# Editing a nanobody against quinol monooxygenase

The target is a bacterial quinol monooxygenase: MMRRVKPAMGALTLAAFMLAVGAGRQARALTVPDKPIVRIAEVEIDPAQIEEYKTYLREEIAASVAREPGVLSLSAVAIAGQPASIRLLEVYASDAAYQAHLRTPHFLKYKQGTADMVRSLRLIETEPVMLCAKGGGSYC

The starting nanobody, numbered sequentially: QVQLQESGGGLVQPGGSLRLSCAASGTIARIPLLGWYRQAPGKERELVASITSAEITNYAESVEGRFTISRDNVKNTLYLQMNSLKPEDTAMYYCRDIVFNSWGQGTQVTVSS

Modelled complex:
């Protein structure tokens, strides 16, 4: 016998505060355009660890796209006939979105877990020509 | 992109201490994951310690409790405080920007009886 401490739930009544704003404030009357970050990553992987690397990469991509509104697209392929040569096309909504992505637990888990599998990494800045997919795309 | 340069290595007796520094050519405040690696002769390079931009640390089991990684984002410097040094800690020590895969040149640590 006995007995757990219950969580003390304070009944916080949130008073709905209605502010009539006559200034016609728009949350998006922004003069600063959001410029996407579009990059190609070229990653060369230790041939002995390719399958383990891909497991980390799939988990990171799935989490990033599912949890981060600013990760618009992450696509990863291996070059045909060169399974250790991974190429990614990465699309982020803005630099702020990209910086937030780099601090996420799922991104850091991927980098920590694959650090000794990566033989080289090259990031290529790009200027998008068009980014289209069926079902819509942010920059199609 | 960020250039890294290690210093502070040297010859030390077993049980002694050293502090390694890794100076960066630019800001490290936004580098999400920095680390120290070491390579003993004839061995593969191995992770010793890592630290996130939120200062969350991770250590190799062989050094936990003896080594402390830290970062100074004002001086743009990564540190490794090494206490209770053993002969098996003898190696070339490298700092690394793990996210962007940049390495320093290395600094030698020799623990000799």
């Amino acid at each position: 016998m006995m007995r757990r401490v219950k969580p003390a739930m304070g009944a916080l009544t949130l008073a709905a505060f209605m502010l009539a704003v006559g200034a016609g404030r728009q949350a998006r009357a922004l003069t600063v355009p959001d410029k996407p970050i579009v990059r190609i990553a070229e990653v060369e992987i230790d041939p002995a660890q390719i399958e383990e690397y891909k497991t980390y990469l799939r988990e990171e991509i799935a989490a990033s796209v599912a949890r981060e509104p600013g990760v618009l697209s992450l696509s990863a392929v291996a070059i045909a006939g060169q399974p250790a040569s991974i190429r990614l096309l990465e699309v982020y909504a803005s630099d702020a979105a990209y910086q937030a992505h780099l601090r996420t637990p799922h991104f850091l888990k991927y980098k920590q877990g694959t650090a000794d599998m990566v033989r080289s990494l090259r990031l290529i800045e790009t200027e998008p020509v068009m980014l289209c997919a069926k079902g819509g795309g942010s920059y199609c | 992109q960020v250039q890294l340069q290690e210093s502070g290595g040297g010859l030390v007796q077993p049980g002694g201490s050293l502090r390694l520094s890794c100076a960066a050519s630019g800001t490290i405040a936004r580098i999400p994951l920095l680390g120290w690696y070491r390579q003993a002769p004839g061995k593969e390079r191995e992770l010793v310690a890592s630290i996130t931009s939120a200062e969350i640390t991770n250590y190799a089991e062989s050094v936990e409790g003896r080594f402390t990684i830290s970062r100074d984002n004002v001086k743009n410097t990564l540190y490794l405080q090494m206490n209770s040094l053993k002969p098996e800690d003898t190696a070339m020590y490298y700092c690394r920007d793990i996210v962007f895969n940049s390495w320093g040149q290395g600094t030698q640590v020799t623990v000799s009886s």

All structures and changes in binding described here are computed predictions, unconfirmed by measurement.

## E55D

E55, in the binder's CDR2, has no lasting contact with the target. Shortening it to aspartate is classed as affinity-neutral in the prediction, so the starting design remains the baseline.

D55 also lacks a regular partner, which probably explains the tolerance. Elsewhere, binder Y37 gains a hydrogen bond to target D116, and binder I98 replaces R96 in packing against target A115.

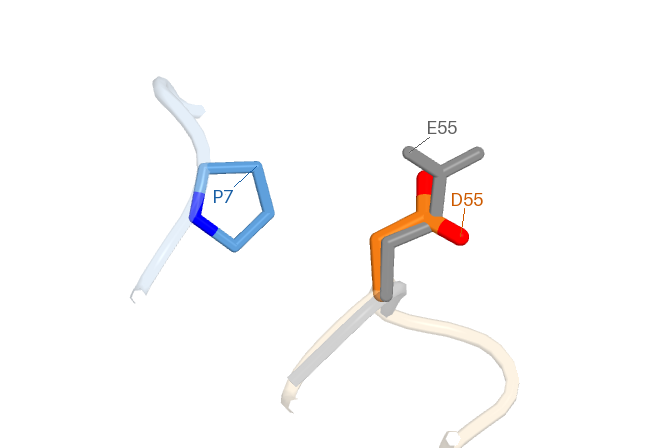
E55D near target P7, with the old binder laid onto the new pose, the old side chain gray, the new one orange and the target blue. Each close-up shows one of several predicted models, with close polar atoms joined by dashes; the description keeps to bonds found in a majority of the models.

## I98F

I98, in CDR3, only grazes target K111 and A115. The computed call for I98F is that binding is down, and isoleucine stays.

The variant cannot be placed reliably on the target. An aromatic ring may be too bulky beside this helical surface.

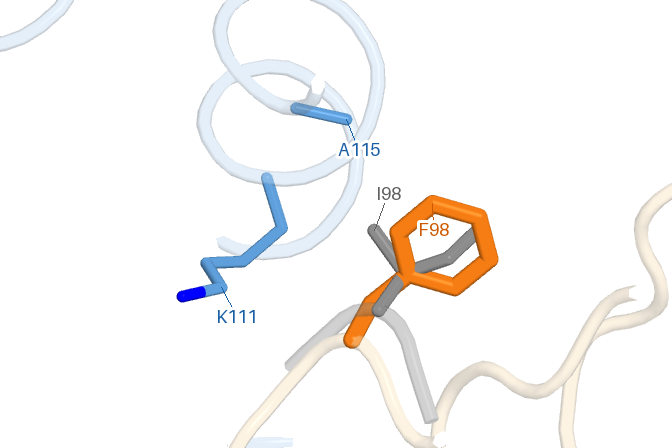
I98F with target K111 and A115.

## P32G and S53M

P32, in CDR1, rests against target L102, while S53, in CDR2, brushes target R103. Should the binder carry both P32G and S53M, its predicted affinity falls sharply. Neither edit is kept.

No dependable binding mode emerges. Glycine removes a nonpolar ring and may loosen the loop, but its effect cannot be separated from that of methionine.

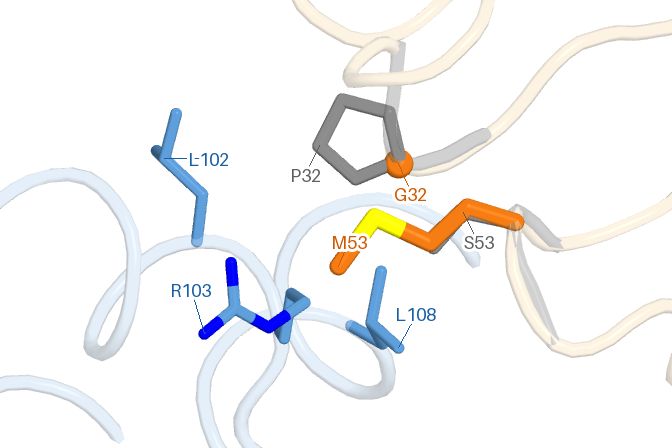
P32G and S53M laid onto the earlier pose, with target L102, R103 and L108.

## P32F and F100V

This variant enlarges P32, the partner of target L102, and shrinks CDR3 residue F100, which lies against target L123. Assuming the binder acquires both edits, the complex is expected to be far less stable, and the baseline stands.

The binder's position becomes uncertain. Crowding at position 32, lost nonpolar surface at position 100, or both could be responsible.

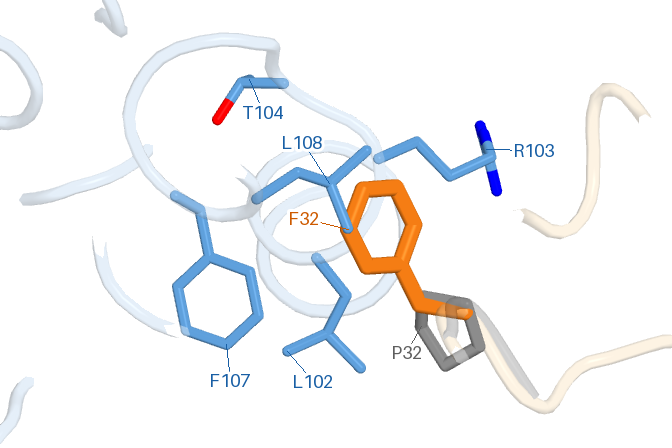
P32F laid onto the earlier pose, with target L102, R103, T104, F107 and L108.

## N58L

N58, in CDR2, has no consistent partner on the target. When N58L enters the binder, predicted affinity rises, and this variant becomes the baseline.

L58 settles against target Q112, and the binder shifts. Its S50 now hydrogen-bonds to Q112, while its L47 and T52 meet target D116 and L108, respectively. In exchange, binder R96 loses its packing and hydrogen bond with target A115, and the backbone of binder V99 releases target K111. Leucine plausibly covers the methylene groups of Q112, favoring a pose that engages CDR2.

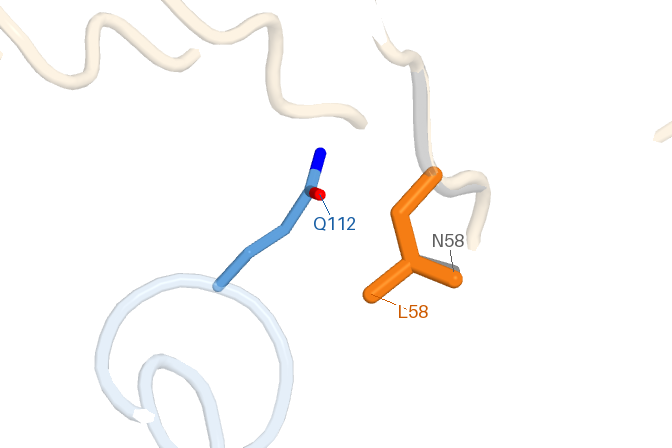
N58L with target Q112, the old binder laid onto the new pose.

## F100R

In the shifted baseline, binder F100 leans on target L102. The prediction classes F100R as strongly affinity-reducing, so phenylalanine is retained.

The model finds no convincing arrangement for the complex. A charged, flexible arginine is probably a poor substitute for a ring that shields leucine from water.

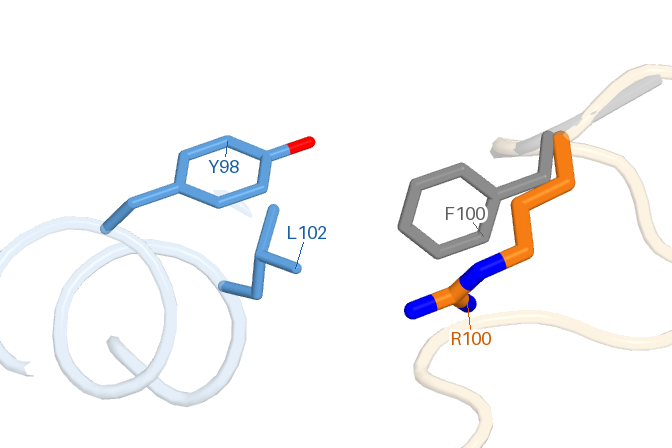
F100R laid onto the earlier pose, with target Y98 and L102.

## S50W

S50, in CDR2, forms a hydrogen bond with target Q112. For S50W, the computed call is that binding is sharply down, and the edit is dropped.

The variant has no well-defined pose. Tryptophan removes the bonding hydroxyl and likely needs much more room than this site offers.

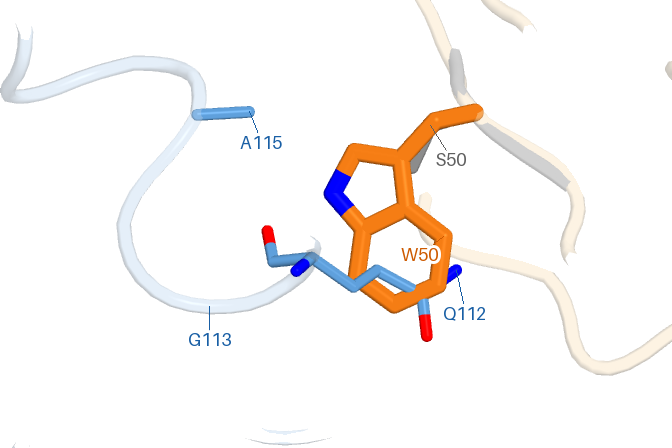
S50W laid onto the earlier pose, with target Q112, G113 and A115.

## S53F

Binder S53 now makes only glancing contact with target L108. Should the binder carry S53F, its modelled affinity rises greatly. The edit joins N58L in the baseline.

F53 lies against target R103 and L108, where its ring can plausibly cover both the leucine and the arginine's hydrocarbon stem. The pose moves again: the backbone of binder R30 hydrogen-bonds to R103, and binder N101 bonds to the backbone of target L121. Binder V99 trades target K111 for L102.

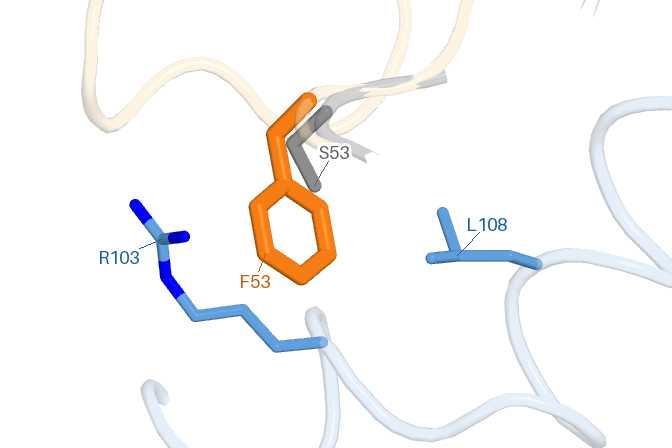
S53F with target R103 and L108.

## R30F and L58W

R30, in CDR1, holds target R103 through a backbone hydrogen bond, and binder L58 covers target Q112. With both R30F and L58W, the complex is predicted to be much less stable, so the baseline is unchanged.

F30 packs against R103 in place of the hydrogen bond, and W58 still meets Q112. The lost bond or the bulk of tryptophan may be costly, but this pair cannot distinguish them.

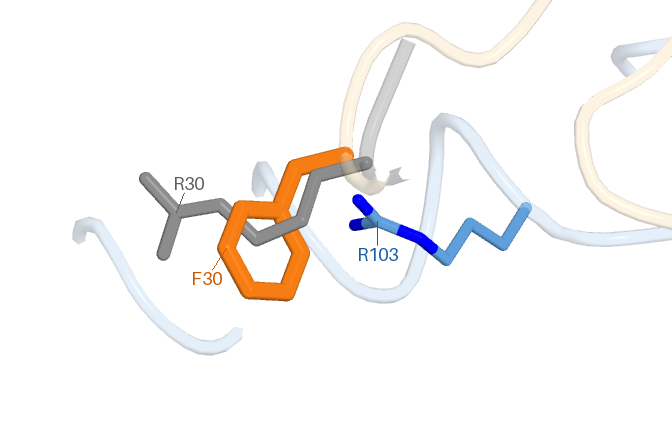
R30F with target R103.

## R30D and I56T

Binder R30 and CDR2 residue I56 use their backbones to hydrogen-bond with target R103 and Q112, respectively. When R30D and I56T go in together, computed affinity rises, and both pass into the baseline.

Both bonds persist, so the contacts do not explain the gain. Aspartate may suit the positive charge of R103, and threonine may be better solvated than isoleucine, but neither edit is tested alone.

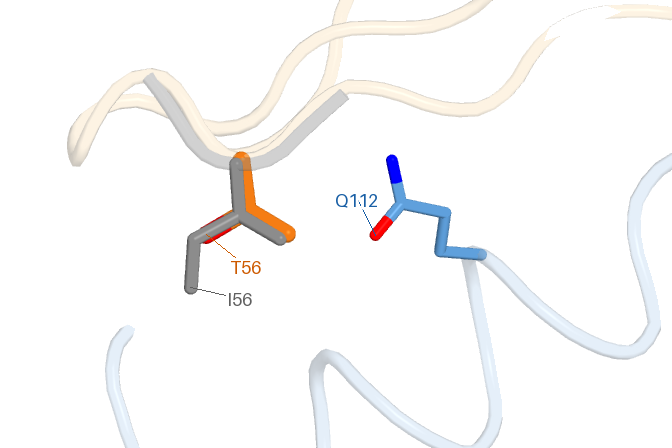
I56T with target Q112.

## V99I

V99, in CDR3, nestles against target L102 and F107. The predicted classification for V99I is affinity-neutral, and the baseline keeps valine.

I99 preserves both contacts and also reaches target K111. The site appears to accept one more carbon without rewarding it.

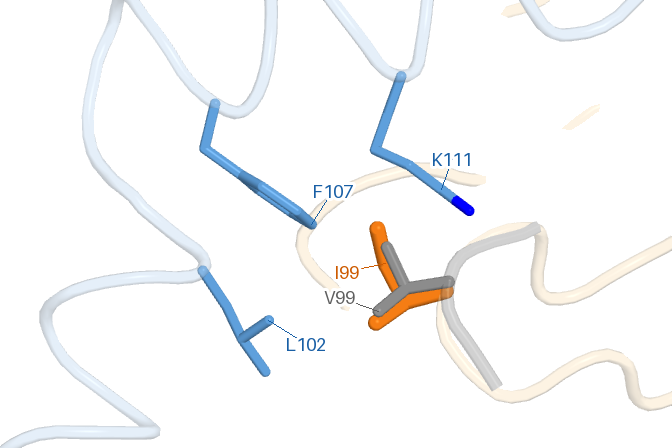
V99I with target L102, F107 and K111.

## I98L

Binder I98 now sits against target A115. The call for its isomer, leucine, is that predicted binding is steeply down, and I98L is set aside.

L98 gains a backbone hydrogen bond to target K111 but gives up the packing on A115. Together with I98F, this suggests that isoleucine's β-branched shape matters more than hydrophobicity alone.

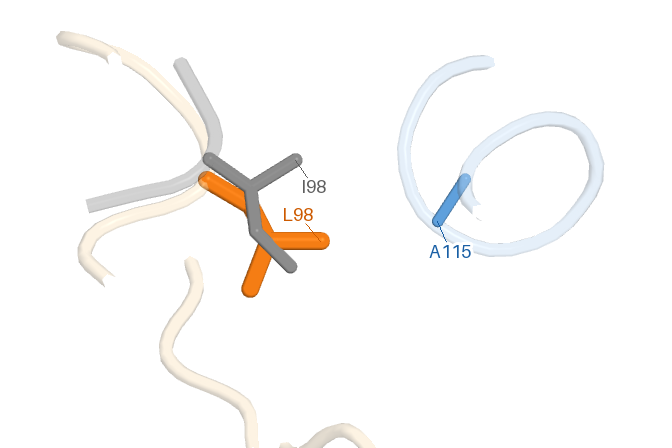
I98L with target A115.

## L58F

Binder L58 rests on target Q112. Should the binder carry L58F, its affinity is expected to fall substantially, so leucine remains.

F58 still touches Q112, but the salt bridge between binder framework residue E44 and target R119 disappears. A rigid ring may disturb how the binder sits, a reading that also fits the variant containing L58W.

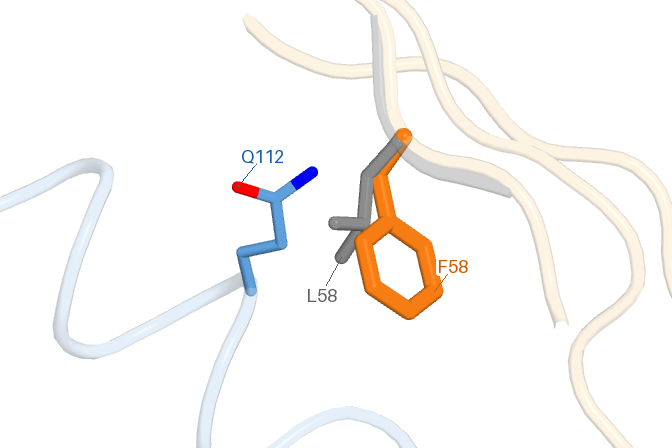
L58F with target Q112, the old binder laid onto the new pose.

## V99Y

Binder V99 contacts the nonpolar side chains of target L102 and F107. Assuming the binder acquires V99Y, the modelled complex is far less stable, and the edit is discarded.

No trustworthy placement is found. A site that accommodates valine or isoleucine probably lacks space for tyrosine, or a partner for its hydroxyl.

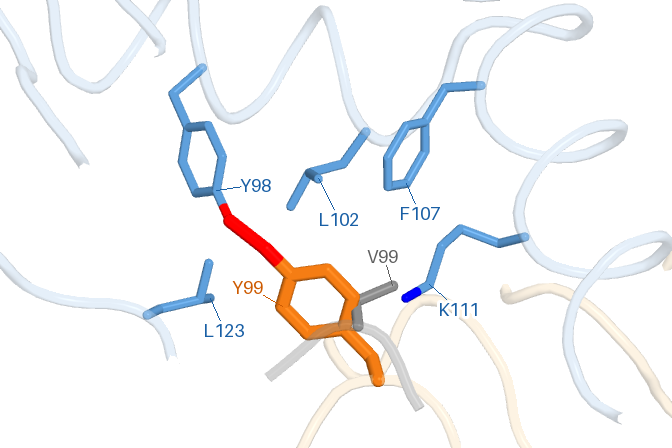
V99Y with target Y98, L102, F107, K111 and L123.

## R96P

R96, at the base of CDR3, now only skims target A115 and L121. When R96P is introduced, predicted affinity falls heavily, and arginine is kept.

P96 makes no persistent contact, the binder shifts, and its F100 loses target L102. Proline restricts the backbone and lacks an amide hydrogen, so it may distort the support for CDR3.

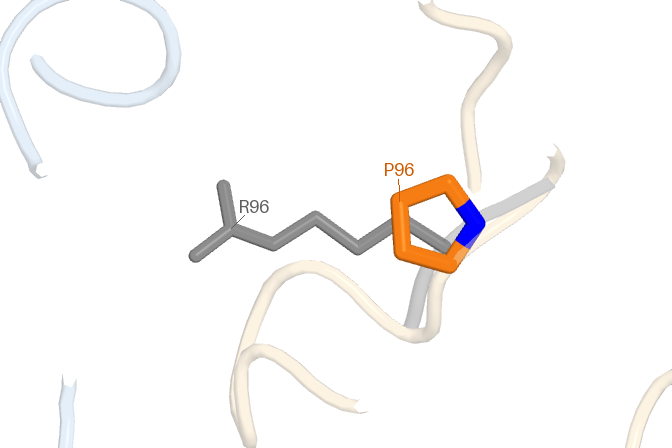
R96P, with the old binder laid onto the new pose.

## The resulting design

The best design overall carries R30D, S53F, I56T and N58L, and is predicted to bind far better than the starting nanobody.

Its sequence: QVQLQESGGGLVQPGGSLRLSCAASGTIADIPLLGWYRQAPGKERELVASITFAETTLYAESVEGRFTISRDNVKNTLYLQMNSLKPEDTAMYYCRDIVFNSWGQGTQVTVSS

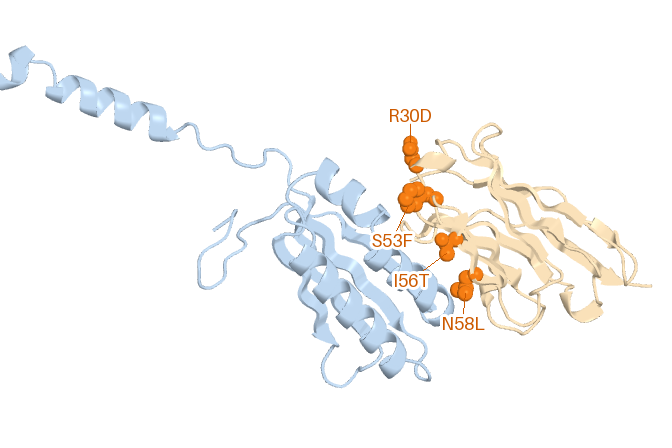
The final complex, with the target pale blue, the binder pale orange and the side chains changed by R30D, S53F, I56T and N58L as orange spheres.

## What this target wants from a binder

The predictions favor closely fitted nonpolar side chains along the target's helical surface. In CDR2, they prefer aromatic F53 against target R103 and L108, and aliphatic L58 against target Q112. In CDR3, they favor β-branched I98 on target A115, valine or isoleucine at position 99 on target L102 and F107, and aromatic F100 on target Y98 and L102. In CDR1, P32 adds packing on target L102, and L33 on target K111 and Q112.

Polar contacts complete the modelled interface. The binder's small S50 and the backbone of its T56 hydrogen-bond to target Q112, and the backbone of its D30 to target R103, with D30 and T56 supported only as a pair. Binder Y37 and N101 bond to the target backbone at A115 and L121, respectively, while binder L47 meets target D116 and binder E44 pairs with target R119.

The predictions disfavor the aromatic replacements tried at binder positions 50, 58, 98 and 99, along with leucine at 98, arginine at 100 and proline at 96. Replacing P32 also fares poorly, though only in combination with other edits. Added bulk is best placed where there appears to be room, as at position 53, leaving the closely fitted side chains intact.